Side-chain swaps in a nanobody against bacterial ribonuclease P protein

The target was the protein component of bacterial ribonuclease P.

Target sequence: MSQRNTFPKKLRLHNTRAIREVFEHGVYQSLGPIGVKYKMAEAKSSRFSISVKKKVGNAPCRNQIKRFIREAVRQERMYLNHAFDICFFVTNPPKYKLESAKVRHQVRRLFNDLNLEPIK

Starting nanobody, numbered sequentially rather than by an antibody scheme: QVQLVESGGGLVQAGGSLRLSCAASGYISSIAAMGWFRQAPGKEREGVAAMHWSLPIALYADSVKGRFTISRDKGKNTVYLQMDSLKPEDTATYYCAARRFGSPGGTYGQWGQGTQVTVSS

A model of the two together, with the target as the first chain:
Amino acid sequence: MSQRNTFPKKLRLHNTRAIREVFEHGVYQSLGPIGVKYKMAEAKSSRFSISVKKKVGNAPCRNQIKRFIREAVRQERMYLNHAFDICFFVTNPPKYKLESAKVRHQVRRLFNDLNLEPIK
Amino acid sequence: QVQLVESGGGLVQAGGSLRLSCAASGYISSIAAMGWFRQAPGKEREGVAAMHWSLPIALYADSVKGRFTISRDKGKNTVYLQMDSLKPEDTATYYCAARRFGSPGGTYGQWGQGTQVTVSS
């Protein structure tokens, strides 16, 4: 996998007002232990934020979860048909060990649910 | 499980209007999108219009763009199809369908029994 598929700054949702809009007016969905809120973006491309609460685990554990989510987004975002602002968050320790492949699968399902396939 | 019940079909003259309704009940929180499909005798079922349940995204078949409008009322768990400028070719049984979160390939797995729309010339 080439380094050009990293998580560039333009994909990051950092604007405090935009994040607040997602949490106040966005749609909630659960991906198991990962919570997600999302809304249509005003920007031309999708943006993502990732938050893992300290009570979830120590720093290595939290960073691993963040890395799994970032990698899943990096690999699956090209399949989104519209621009979204999406906030991923983990607030409680997962009941089972998270694995990169499973997180990617859940993100793919989310993105498929966000798409509206053309009808003929 | 989600149950869907269509209403609002009937006989109308060409150029007229009808508004179809589809009431959803049961496990409503599982609905990702709703759509209208139609089937004329001897023809394959075709998509007419679809929209996300929670997002302001809608799609239309080319044959109905500008004439039909899909909308929904989340408070009533109901999706609507406003059909204006009706033509005899719009004659068909119209079905409401729901796509659940996680459906493979974005497929519509929940269907109503259908309502007949007949457009006379």
């Amino acid at each position: 996998m080439s380094q050009r598929n990293t998580f560039p700054k333009k994909l990051r949702l950092h604007n405090t007002r935009a994040i607040r809009e997602v949490f106040e007016h966005g749609v909630y969905q659960s991906l198991g232990p990962i919570g997600v809120k999302y809304k249509m973006a005003e920007a031309k491309s999708s943006r993502f934020s990732i938050s893992v609460k300290k009570k979830v685990g120590n720093a290595p554990c939290r960073n691993q979860i963040k890395r799994f989510i970032r990698e899943a987004v990096r690999q699956e975002r090209m399949y989104l048909n519209h621009a979204f602002d999406i906030c991923f968050f983990v607030t409680n320790p997962p009941k089972y060990k998270l694995e990169s492949a499973k997180v990617r699968h859940q993100v793919r399902r989310l993105f498929n649910d966000l798409n509206l396939e053309p009808i003929k | 499980q989600v149950q869907l019940v269509e209403s609002g079909g009937g006989l109308v003259q060409a150029g007229g209007s009808l508004r179809l309704s589809c009431a959803a009940s049961g496990y409503i929180s599982s609905i990702a999108a709703m759509g209208w499909f139609r089937q004329a005798p001897g023809k394959e079922r075709e998509g007419v219009a679809a929209m996300h349940w929670s997002l302001p995204i809608a799609l239309y078949a080319d044959s109905v763009k500008g004439r039909f409008t899909i909308s929904r009322d989340k408070g009533k768990n109901t999706v609507y199809l406003q059909m204006d400028s009706l033509k005899p070719e719009d004659t068909a049984t119209y079905y409401c369908a729901a796509r659940r979160f996680g459906s493979p390939g974005g497929t519509y797995g929940q269907w109503g029994q259908g309502t007949q729309v007949t457009v006379s010339s």

None of these binders was made or tested, and all structures and binding effects are predictions.

Trial 1. The swap L55R, in CDR2, came out behind the starting design in the prediction. Leucine had rested against the target's Y38 and F84, whereas the arginine variant could not be placed reliably. A charged group was probably a poor match for this aromatic patch.

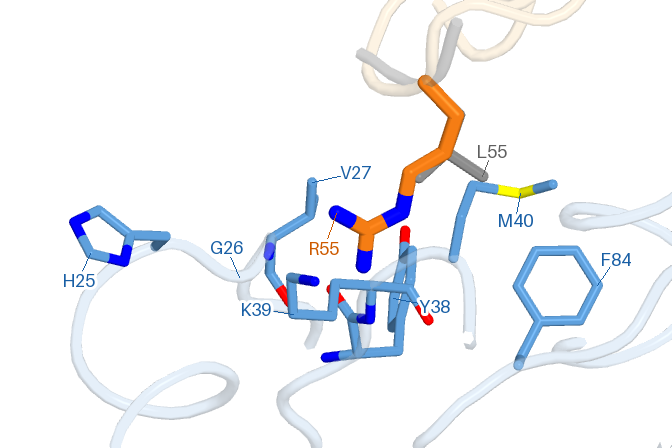
L55R overlaid on the earlier design's pose near target V27, Y38, M40 and F84, with the old side chain gray, the new one orange and target residues blue. In every panel, a dashed line is a polar contact in that particular model; some don't hold up in repeat predictions, and the text doesn't count them.

Trial 2. S54N + A58T, both in CDR2, came out ahead, and this design became the running best. Residue 54 lay against target V27 before and after, and residue 58 still only grazed target L116. The contacts did not explain the gain, and neither swap could be credited alone.

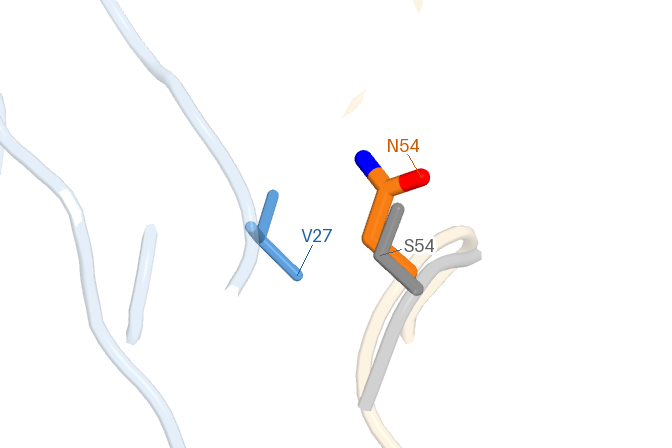
S54N beside target V27.

Trial 3. With N54E + I57A, the design fell far behind the running best. Binder N54 had touched target V27, and I57, also in CDR2, had nestled among target M40, H82, F84 and L116. No dependable binding arrangement emerged for the variant. Lost hydrophobic bulk, the new charge or both could have been responsible.

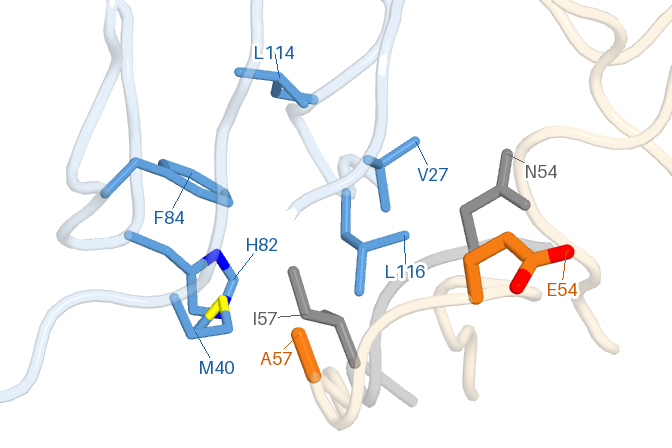
N54E + I57A with target V27, M40, H82, F84 and L116.

Trial 4. The CDR2 pair H52N + L55V came out behind. Binder H52 had hydrogen-bonded to the backbone of target L114 and lain along L114, N115 and L116, while L55 met target Y38 and F84. The shorter replacements may have fallen short of these partners, but the variant's placement was too uncertain to tell.

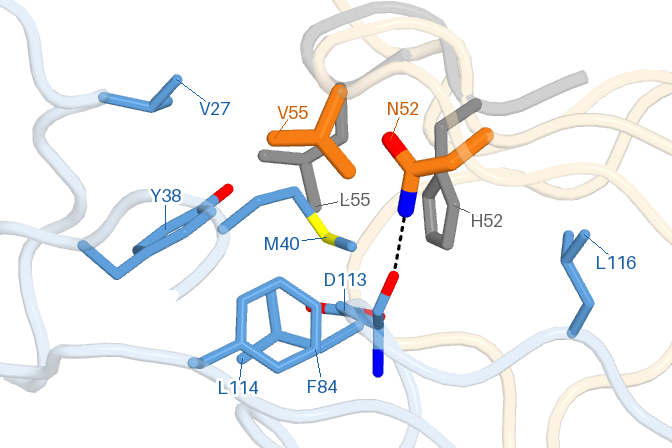
H52N + L55V with target Y38, F84, L114 and L116.

Trial 5. G105Y, in CDR3, finished about level with the running best and was not kept. Glycine had brushed target E117, and tyrosine made only glancing contact with target N112 and E117. The added ring apparently found little surface to settle on.

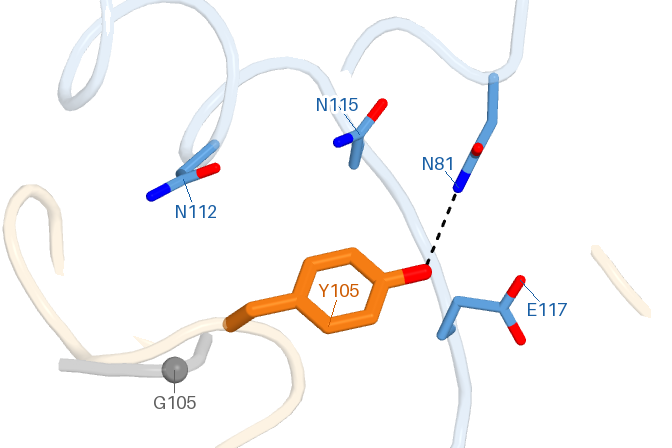
G105Y near target N112 and E117.

Trial 6. The prediction put I57K far behind. Isoleucine had fitted against target M40, H82, F84 and L116, but the lysine variant had no well-defined position on the target. This single swap suggested that the largely nonpolar patch accommodated a charged side chain poorly.

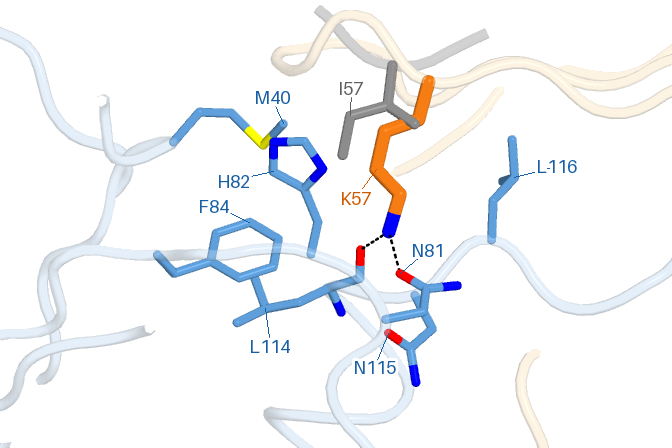
I57K among target M40, H82, F84 and L116.

Trial 7. F101T, in CDR3, made little difference to the prediction and was set aside. Threonine kept the contact with target D113 but not with Q29. Binder H52 also lost its hydrogen bond to target L114 and its contact with L116, and binder R99 lost its bond to the backbone of target N112. Why these losses cost so little was unclear.

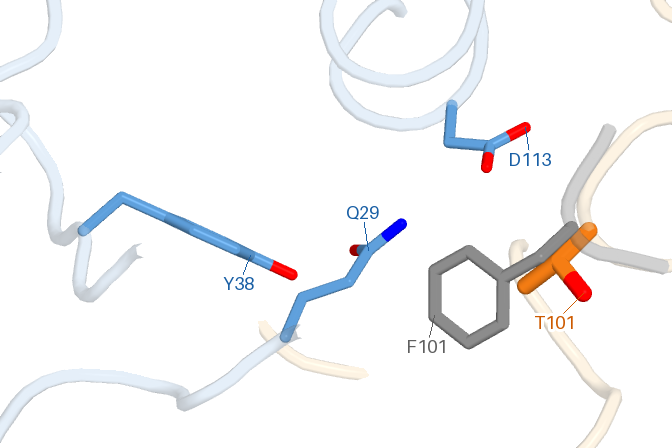
F101T with target Q29, Y38 and D113.

Trial 8. R99N, in CDR3, came out behind. Arginine had hydrogen-bonded to the target backbone at N112, D113 and N115, and without it the binder could not be positioned with confidence. Asparagine can also donate hydrogen bonds, but probably lacked the reach to span these carbonyl groups.

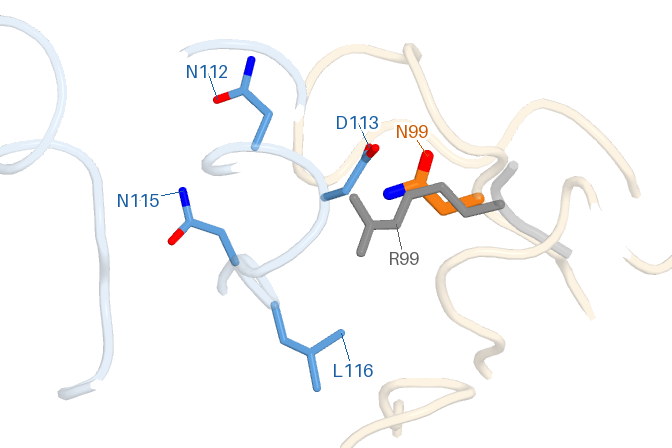
R99N beside target N112, D113 and N115.

Trial 9. H52L came out far ahead in the prediction and was carried forward. Leucine gave up histidine's hydrogen bond and its contact with target N115, but stayed against target L114 and L116. Binder L55 gained contact with target V27, while I57 lost target L116 and R99 lost its bond to target N112. A nonpolar side chain beside two target leucines seemed to be worth more than the polar interactions given up.

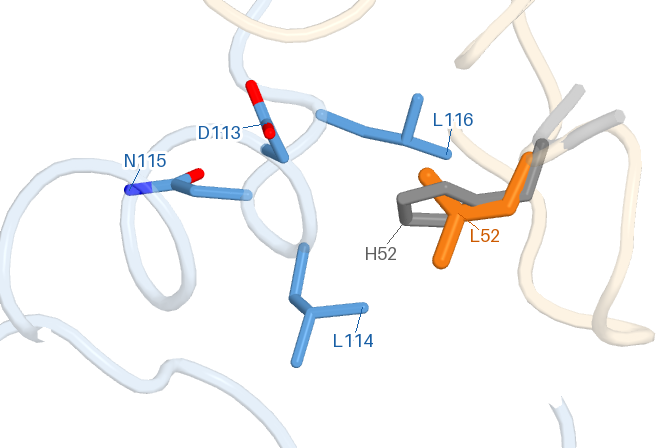
H52L with target D113, L114, N115 and L116.

Trial 10. I57L moved the design ahead again, giving a new running best. Isoleucine had contacted target M40, H82 and F84; leucine kept M40 and H82 and exchanged F84 for L116. Binder L52 now reached target F84. Because the two isomers are alike in size and hydrophobicity, the gain plausibly came from shape, with L52 and L57 sharing the surface more snugly.

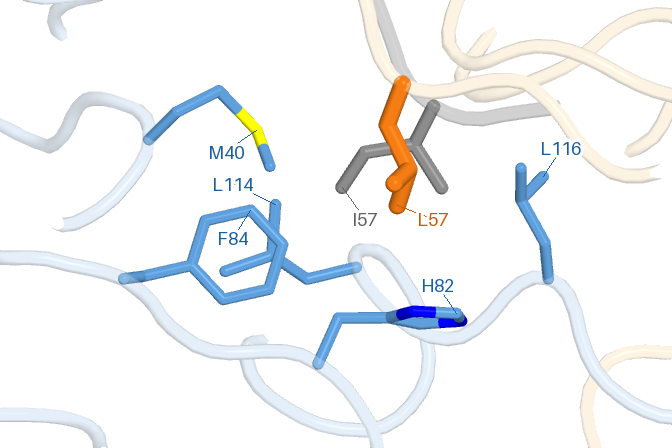
I57L among target M40, H82, F84 and L116.

Trial 11. A33V + L55Q ended up behind the running best. In CDR1, valine firmed up a marginal contact with target L116. Glutamine hydrogen-bonded to the backbone of target M40 and kept V27 and K39, but lost Y38 and F84. Binder R99 also lost its bond to target D113. Leaving the aromatic patch may have outweighed the gains, although the swaps were not separated.

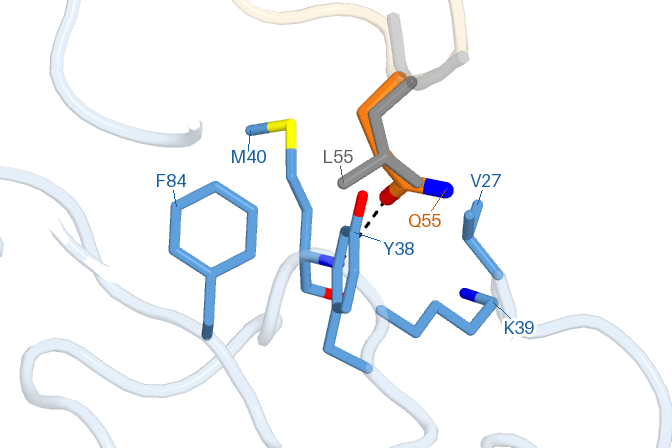
L55Q with target V27, Y38, K39, M40 and F84.

Trial 12. L52W landed far behind. Tryptophan kept the contacts with target F84, L114 and L116 and added a hydrogen bond to the backbone of D113, and binder A33, L59 and R99 gained contacts too. However, binder N54 lost target V27, and L55 and P56 both lost target M40. The bulky ring probably pushed the neighbouring part of CDR2 out of place.

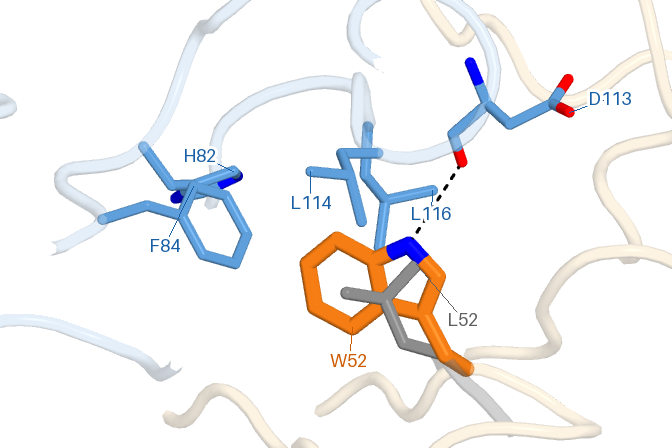
L52W near target F84, D113, L114 and L116.

Trial 13. Together, F101P + G105N came out behind in the prediction. Phenylalanine had leaned on target Q29 and D113, whereas proline only skimmed R109 and D113. Asparagine brushed target E117, where glycine had made no steady contact, and binder L59 lost its contact with that residue. Proline's rigidity or the loss of glycine's flexibility may have altered CDR3.

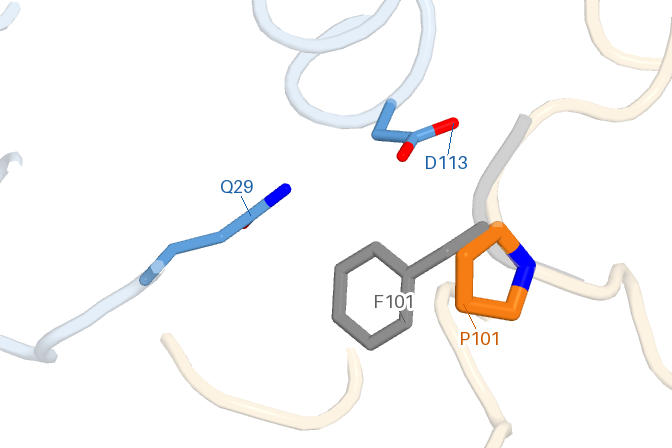
F101P beside target Q29 and D113.

Trial 14. F101I was roughly even with the running best and was not adopted. Isoleucine only lightly touched target Q29 and D113, against which the ring had rested. As with threonine, the result suggested that the ring contributed little to predicted binding.

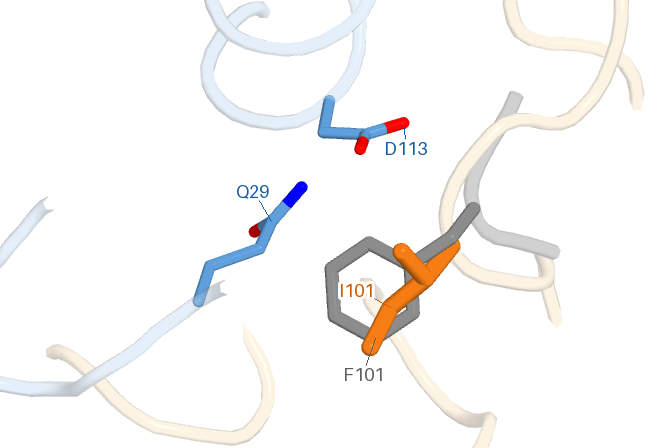
F101I beside target Q29 and D113.

Trial 15. The prediction placed L55M + T58L behind. Methionine retained target Y38, K39, M40 and F84 but lost V27, and residue 58 remained at the fringe of target L116. The lost contact or methionine's greater flexibility may have mattered, but an effect of T58L could not be excluded.

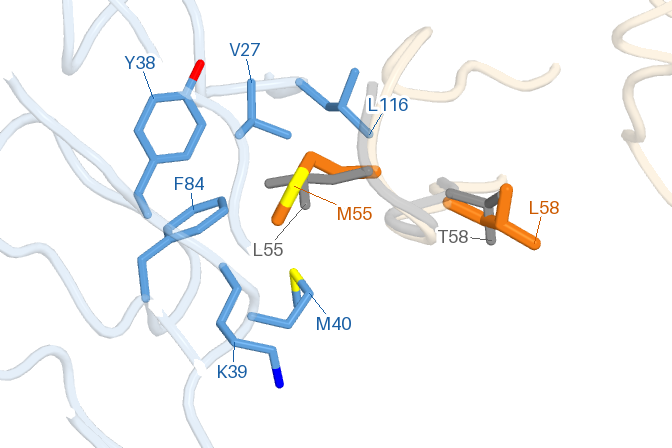
L55M + T58L with target V27, Y38, M40, F84 and L116.

Trial 16. L55R, now made in the running best from trial 10, came out far behind. Here leucine had contacted target V27, Y38, K39, M40 and F84, and arginine again left the binder without a credible placement. The setback was larger than in trial 1, perhaps because leucine had become more fully engaged.

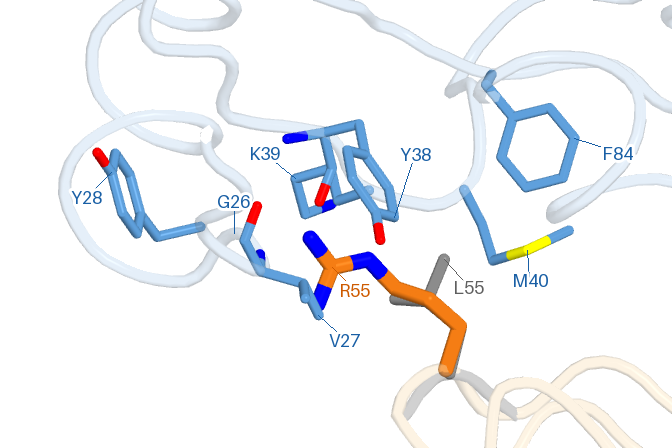
L55R overlaid on the earlier design's pose near target V27, Y38, K39, M40 and F84.

Trial 17. R99H left the design far behind. Arginine's hydrogen bonds to the target backbone at D113 and N115 gave way to a histidine bond to D113, and binder L59 lost contact with target E117. Like asparagine, histidine seemed too short to bridge this stretch of backbone.

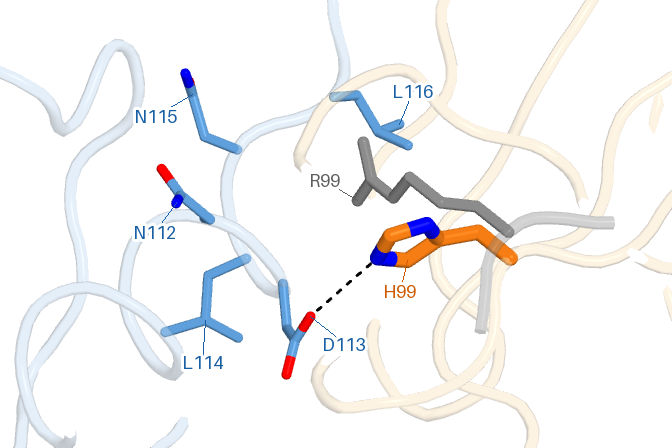
R99H beside target N112, D113 and N115.

Trial 18. L55F came out behind the running best. Phenylalanine touched the same target residues as leucine (V27, Y38, K39, M40 and F84), but binder L52 lost target F84. The larger ring may have crowded this shared surface, suggesting that hydrophobicity alone was not enough.

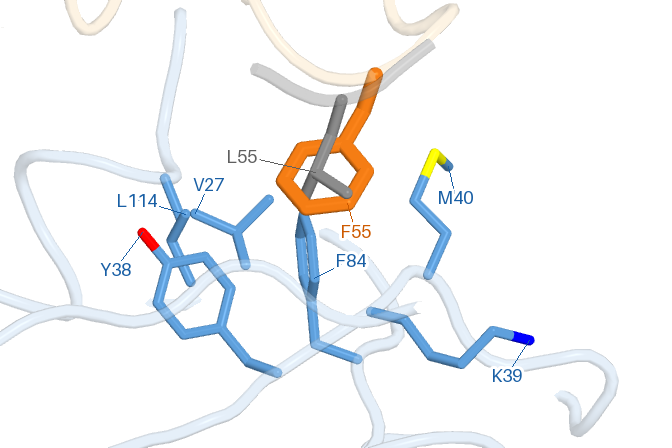
L55F with target V27, Y38, K39, M40 and F84.

The best design overall was that of trial 10, carrying H52L + S54N + I57L + A58T. It came out far ahead of the starting design, and its interface was predicted with moderate confidence.

Final sequence: QVQLVESGGGLVQAGGSLRLSCAASGYISSIAAMGWFRQAPGKEREGVAAMLWNLPLTLYADSVKGRFTISRDKGKNTVYLQMDSLKPEDTATYYCAARRFGSPGGTYGQWGQGTQVTVSS

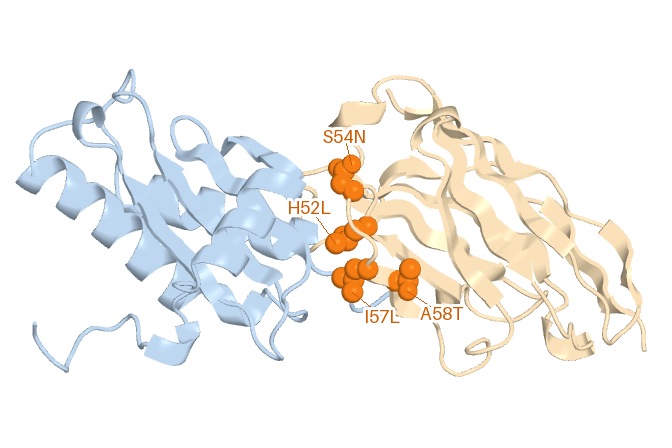
The whole final complex, with the target pale blue, the binder pale orange and side chains that differ from the start shown as orange spheres.

The predictions favored medium-sized, nonpolar side chains in CDR2, with leucine the best of those tried at positions 52, 55 and 57. Binder L52 met target F84, L114 and L116; L55 covered target V27, Y38, K39, M40 and F84; and L57 met target M40, H82 and L116. Around them, binder P56 rested on target M40, L59 on target L116, E117 and I119, and framework F37 on target I119. Binder N54 and T58 were favored as a pair.

In CDR3, the predictions favored arginine at position 99, a long hydrogen-bond donor that reached the target backbone at D113 and N115. The backbone of binder G102 also bonded to target D113. Position 101 tolerated threonine or isoleucine, and position 105 tolerated tyrosine, without benefit. The predictions argued against positive charge at 55 or 57, large aromatic rings at 52 or 55, and shorter side chains at 99. On this target's hydrophobic surface, a close fit appeared to matter more than added bulk or extra hydrogen bonds.